# Nanobody design against a bacterial PilZ domain-containing protein

The nanobody covers a surface of this bacterial PilZ domain-containing protein that is built mainly from β-strands, with a loop and a short helical stretch alongside. Hydrophobic side chains lie there among polar and charged ones. Every structure and binding outcome here is computed rather than measured.

Target sequence: MMDSGAGNSAGSDRKGKADRQFHRDYVVLRAIMSINEETPVSCGLMDISVGGAKCKMDFGEPKEKDKILLFVEAIGFRGKGSVIRTYYTPTGLEVAIKFDELQKDIPGKMLQYKIRSHESKLWKKQRR

Starting nanobody: EVQLVESGGGLVQAGGSLRLSCVASGITLKNNAMAWYRQPPGNERDWVATIFGSNTEYADSVKGRFTVSRDNAKNTLYLQMNSLEPEDTATYYCWDFFKNIWGQGTLVTVSS

Computed backbone of the complex, before any changes:
């Protein structure tokens, strides 16, 4: 219970520790993002769930409440959301996005991508 | 009104080349993102390549062999496919990011 609600105002370090438990999700996949319907820019997907995503920006400076259209090529994901948090790091700007609707097909898309990626590597090895 | 029409598919021997075209009408390709996907027989559509602005991105399986480009004056997206392999056999579709619109597809068959 403490990590769900009662500790949020009193113990941010517990949430911070959980968020930082080597969540070394660097850029895992390439993505592109439209901010407020403007020309899409490249970014890196760091994390994705049914409710949202975290991205590292190559270009552009999304701000809180900006409207986002996110496309993650390798898994065929296209989804609308808004920026709920931004964080400047030594390596660039990271943004957290909340999707407008739950994206329940994301776990399956990620699994399919992993399977295809593994099969492609095995196939290339066998062709030698 | 909005339409994407692919062409340029056909039968080619392994090691050969083909150039696919996707002509857009009712939308402008400039300042948009466009992608090529392919659907091998009996399988789901797989991402191939994306172009947005002057940037391009490719699936690992086609890097170095395929090139996506566009001609904004002709409102046309291209996919140049070199060193084709039998595994490249698929129906190839172009796709528009903002409108989420697909073309009808063009079949590419690579024989060994």
């Amino acid at each position: 219970m403490m990590d769900s609600g009662a500790g949020n105002s009193a113990g941010s370090d517990r949430k911070g520790k959980a968020d930082r438990q080597f969540h070394r999700d660097y850029v895992v996949l390439r993505a592109i993002m439209s901010i407020n319907e403007e020309t899409p820019v490249s970014c890196g997907l760091m994390d994705i769930s049914v409710g949202g995503a975290k991205c590292k920006m190559d270009f552009g400076e999304p701000k809180e409440k900006d409207k986002i259209l996110l496309f993650v090529e390798a898994i065929g994901f296209r989804g609308k959301g808004s920026v709920i948090r931004t964080y400047y790091t030594p390596t660039g700007l990271e943004v957290a996005i909340k999707f407008d609707e739950l994206q329940k097909d994301i776990p399956g898309k990620m699994l399919q991508y992993k399977i295809r990626s593994h099969e492609s590597k095995l196939w290339k090895k066998q062709r030698r | 009104e909005v339409q994407l029409v692919e062409s340029g598919g056909g039968l080619v021997q392994a090691g050969g080349s083909l150039r696919l075209s996707c002509v857009a009408s009712g939308i402008t390709l400039k300042n948009n993102a466009m992608a090529w996907y392919r659907q091998p027989p009996g399988n789901e559509r797989d991402w191939v390549a994306t172009i947005f602005g002057s940037n391009t991105e490719y699936a690992d399986s086609v890097k170095g062999r395929f090139t996506v480009s566009r001609d904004n004056a002709k409102n046309t997206l291209y996919l140049q496919m070199n060193s084709l392999e039998p595994e490249d056999t698929a129906t190839y579709y172009c796709w528009d990011f903002f409108k989420n619109i697909w073309g009808q597809g063009t079949l590419v068959t690579v024989s060994s």

Residues are numbered sequentially along each chain, not by an antibody scheme. Each mutant changes the binder and is built on the incumbent, the best design so far.

## 1. T50S and F97Y

Judged against the starting design, T50S with F97Y confers greatly diminished predicted binding. Beforehand, Thr50 in CDR2 touches target Ile32 and hydrogen-bonds to Glu73, while Phe97 in CDR3 lies against target Ser34, Pro40, Leu69 and Phe71. The mutant cannot be placed reliably, and the two changes' effects cannot be separated.

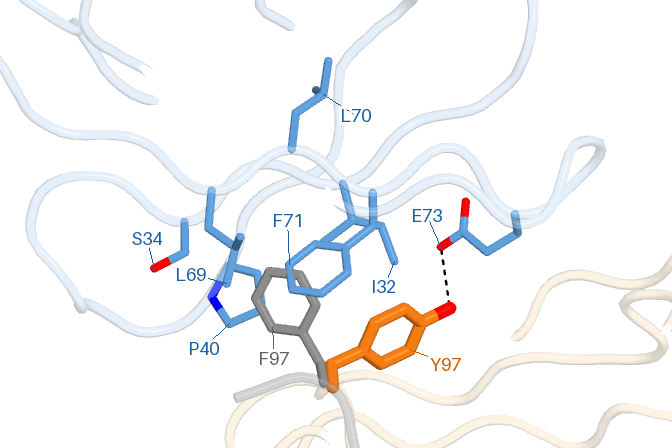
F97Y, with the old side chain gray, the new one orange, and target residues including Pro40, Leu69 and Phe71 blue. Here and below, any dashes link polar atoms that lie close in one sampled model; the text goes by what most predictions agree on, which may be fewer bonds.

## 2. G53N

With G53N in place, the target is predicted to be engaged better than by the incumbent. Gly53 in CDR2 has no lasting contact, whereas asparagine hydrogen-bonds to the backbone of target Pro40, which plausibly explains the gain. G53N is carried forward.

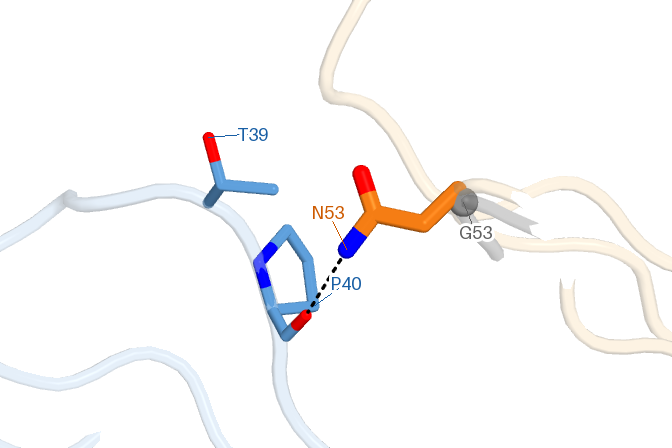
G53N beside target Thr39 and Pro40.

## 3. N32R and F52L

The N32R/F52L mutant's modelled hold on the target is far looser than the incumbent's. Asn32 in CDR1 has no stable target partner, while Phe52 in CDR2 rests on target Ile32, Val41 and Ser42. No dependable binding arrangement emerges, and either change could be responsible.

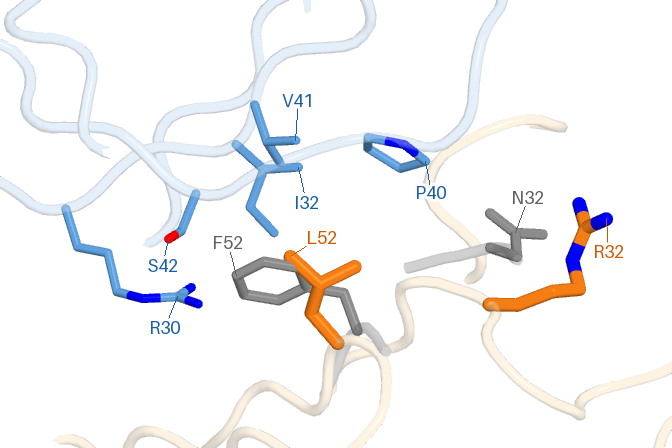
F52L and N32R with target Ile32, Val41 and Ser42.

## 4. N32R

The N32R mutant is expected to bind far less tightly than the incumbent. Its position on the target is uncertain, and this change alone suffices for a large loss. Contacts do not explain why; a long, charged side chain may disturb CDR1.

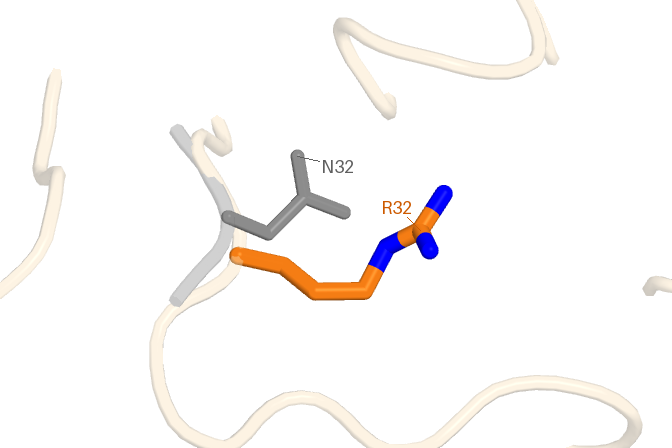
N32R, with no target residue near enough to draw.

## 5. N100T

Against the incumbent, N100T confers much weaker predicted binding. Asn100 in CDR3 leans on target Arg78, and with threonine the complex is no longer modelled confidently. A side chain that branches close to the backbone may fit this spot poorly.

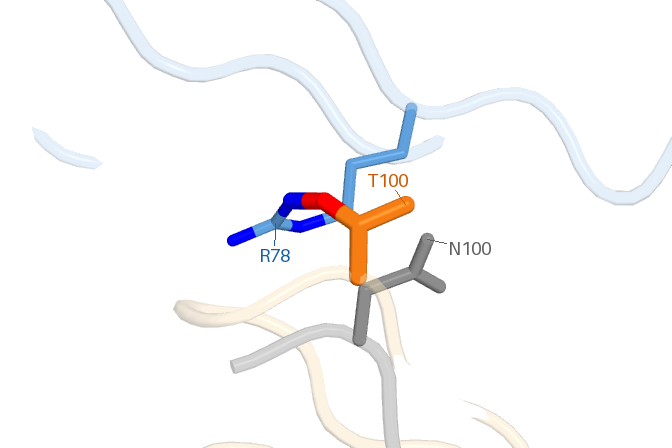
N100T beside target Arg78.

## 6. M34L and F98L

With M34L and F98L in place, computed engagement is far better than the incumbent's. Position 34 in CDR1 makes no persistent target contact with either side chain. In CDR3, Leu98 keeps phenylalanine's contact with target Pro40 and its backbone hydrogen bond to Arg78, but leaves target Ser34.

Elsewhere, binder Thr50, Phe52 and Phe97 gain contacts with target Phe71, Pro40 and Leu70, respectively. Binder Tyr37 loses target Phe71, binder Thr50 loses target Ile32, and binder Asn53 loses its hydrogen bond. The smaller side chain at 98 may let the nanobody settle differently. Both changes are carried forward.

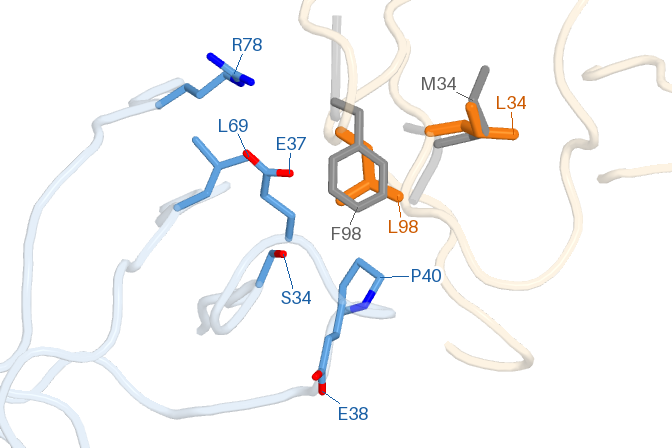
F98L and M34L with target Ser34, Pro40 and Arg78.

## 7. L98N

Judged against the incumbent, the L98N mutant's predicted hold is much looser. Asparagine preserves the backbone hydrogen bond to target Arg78, but both it and binder Phe52 lose touch with target Pro40. Asparagine is close to leucine in size, so its polarity probably suits the proline ring poorly.

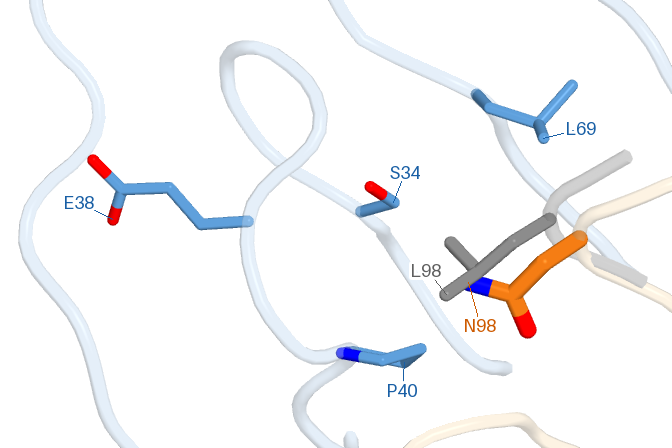
L98N with target Ser34, Glu38, Pro40 and Leu69.

## 8. L98F

The L98F mutant is predicted to bind much less tightly than the incumbent. The restored ring adds target Ser34 and Glu37 to its contacts, while binder Trp47, Thr50 and Phe97 lose target Ala74, Phe71 and Leu70, respectively.

Because M34L remains, this reversal isolates the benefit of Leu98. A larger side chain can touch more of the target yet apparently seat its neighbours less well.

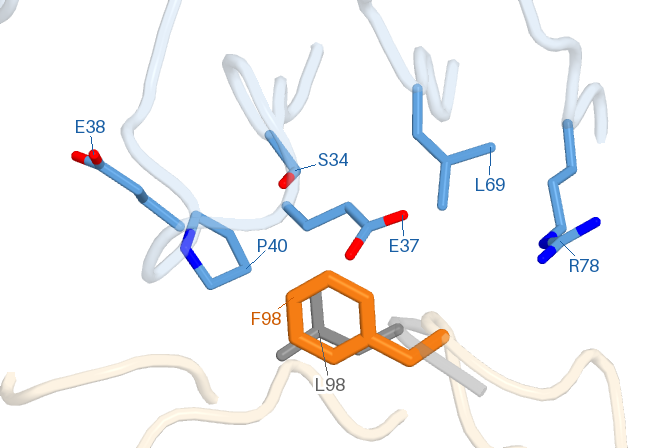
L98F with target Ser34, Glu37, Pro40 and Arg78.

## 9. N100K

Relative to the incumbent, N100K confers sharply diminished computed binding. Asn100 contacts target Arg78, whereas the lysine mutant has no trustworthy placement. Repulsion between positive charges could contribute, but neutral threonine also fares badly, suggesting that asparagine's particular shape or hydrogen bonding matters.

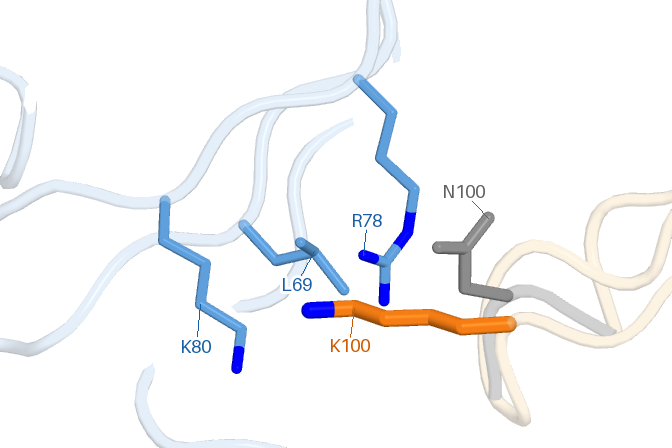
N100K laid onto the earlier design's pose, with target Leu69, Arg78 and Lys80.

## 10. N55H

With N55H in place, modelled engagement is worse than the incumbent's. Asn55 in CDR2 only grazes target Ser42, and histidine makes no consistent contact. So marginal a contact offers at most a partial explanation.

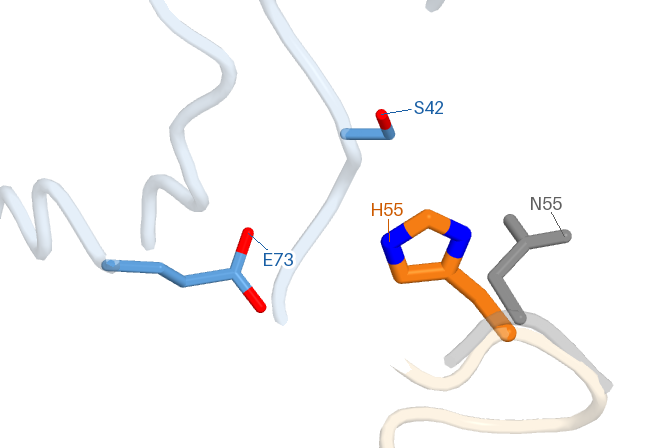
N55H with target Ser42 and Glu73.

## 11. F97L

The F97L mutant's predicted hold is far looser than the incumbent's. Phe97 sits among target Ile32, Pro40, Leu69, Leu70, Phe71 and Arg78, with a backbone hydrogen bond to the arginine. With leucine, the binding mode becomes uncertain. This largely hydrophobic patch may need the broad, flat phenyl ring.

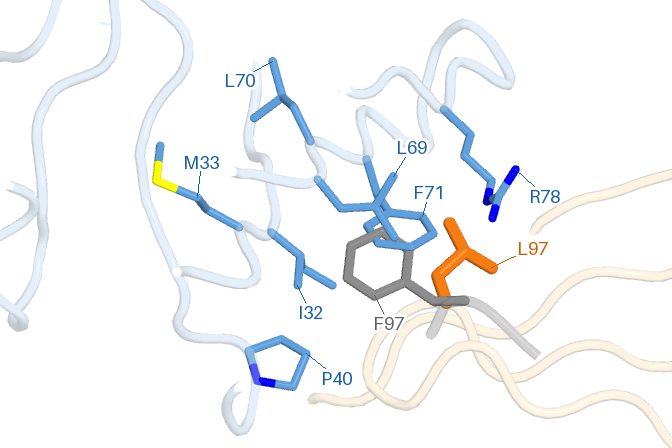
F97L among target Ile32, Pro40, Leu69, Phe71 and Arg78.

## 12. E57L

The E57L mutant is expected to bind far less tightly than the incumbent. Glu57 in CDR2 lies against target Arg30 and Glu73. Leucine keeps only Glu73, and binder Thr50 loses its hydrogen bond to that residue. Glutamate's charge probably complements target Arg30, despite the acidic neighbour.

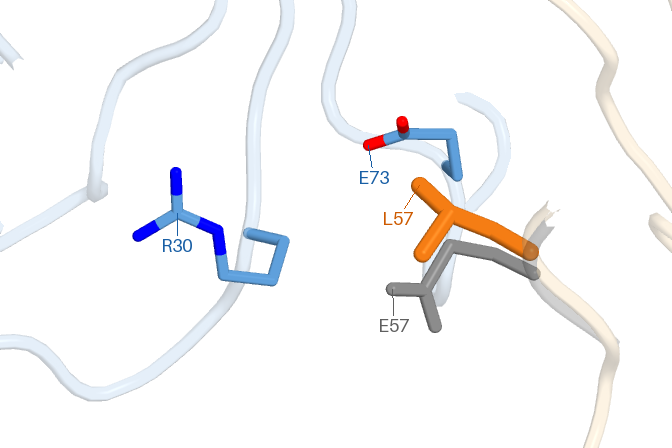
E57L beside target Arg30 and Glu73.

## 13. N31S and F97Y

Judged against the incumbent, N31S with F97Y confers much poorer predicted binding. Asn31 in CDR1 touches target Thr39 and Phe97 occupies the hydrophobic patch, but their replacements cannot be located confidently. Tyrosine's hydroxyl may be costly to bury, although F97Y is never tested alone.

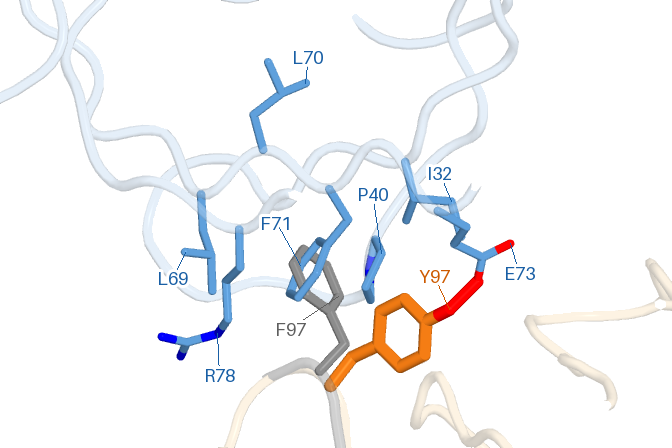
F97Y among target Ile32, Pro40, Leu69 and Phe71.

## 14. F52L

With F52L in place, the target is predicted to be engaged better than by the incumbent. Leucine retains phenylalanine's contacts with target Ile32, Pro40 and Val41. Binder Ala35 now reaches target Phe71, and binder Phe97 reaches target Ser34, so less bulk may permit closer seating.

F52L is carried forward. Its success here, though on a later incumbent, further points to N32R as the problem in mutant 3.

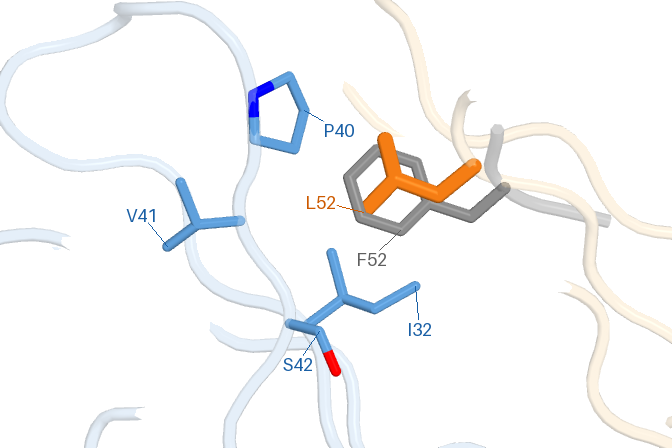
F52L with target Ile32, Pro40, Val41 and Ser42.

## 15. W95Y

Compared with the incumbent, the W95Y mutant's computed hold is much looser. Trp95 in CDR3 spans target Phe71 and Arg78, whereas tyrosine reaches only Phe71. Binder Ala35, Tyr37 and Glu57 also lose contacts. Tryptophan's larger ring system seems necessary to bridge the aromatic ring and the arginine.

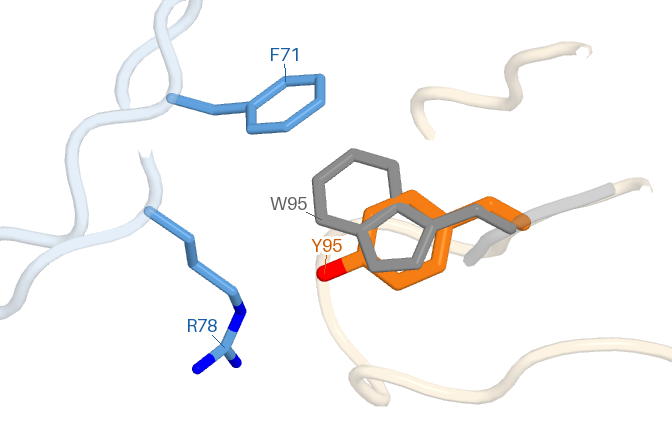
W95Y beside target Phe71 and Arg78.

## 16. T50K and F97T

The T50K/F97T mutant is predicted to bind far less tightly than the incumbent. Thr50 touches target Phe71 and hydrogen-bonds to Glu73, while Phe97 covers the hydrophobic patch. The mutant yields no convincing complex. Crowding by lysine, loss of the phenyl ring, or both could be responsible.

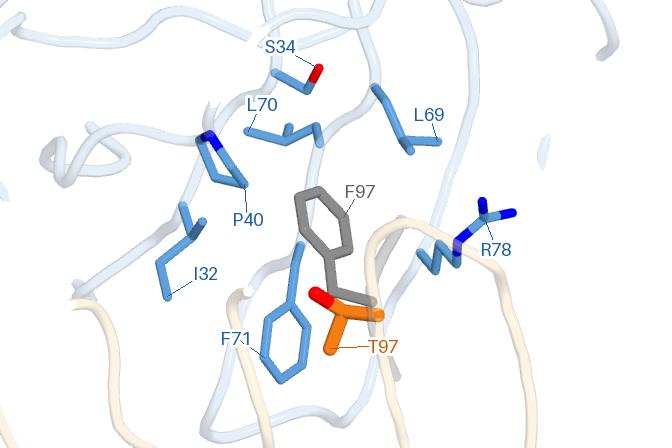
F97T laid onto the earlier design's pose, with target Ile32, Pro40, Leu69 and Phe71.

## What the target wants from a binder

The best design is mutant 14, which carries M34L, F52L, G53N and F98L and is predicted to bind far better than the start, with a confidently modelled interface.

Final nanobody: EVQLVESGGGLVQAGGSLRLSCVASGITLKNNALAWYRQPPGNERDWVATILNSNTEYADSVKGRFTVSRDNAKNTLYLQMNSLEPEDTATYYCWDFLKNIWGQGTLVTVSS

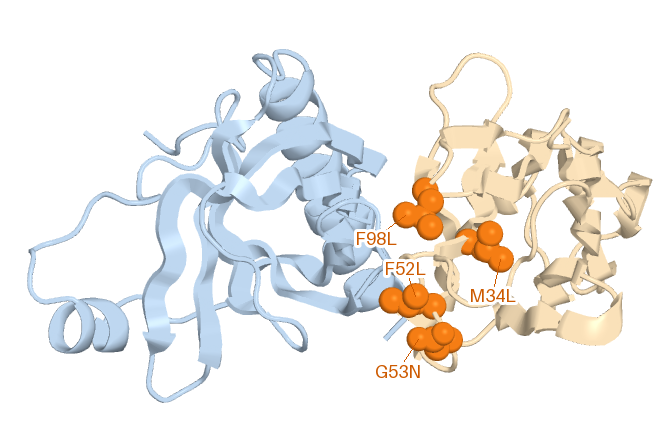
The final complex, with the target pale blue, the binder pale orange and the changed side chains as orange spheres.

The predictions favor an aromatic core in CDR3, with Phe97 on the hydrophobic strand surface and Trp95 across target Phe71 and Arg78. Binder residues 97 and 98 make backbone hydrogen bonds to that arginine, and Asn100 rests against it. Near target Pro40, leucine is preferred to phenylalanine at binder positions 52 and 98.

In CDR2, the favored design keeps Thr50 hydrogen-bonded to target Glu73 and Glu57 against target Arg30. Binder Asn53 helps when introduced, though its hydrogen bond does not persist, and M34L has no demonstrated benefit of its own.

The predictions argue against smaller side chains at binder positions 95 and 97, polar asparagine at 98, leucine at 57, histidine at 55, arginine at 32, and threonine or lysine at 100.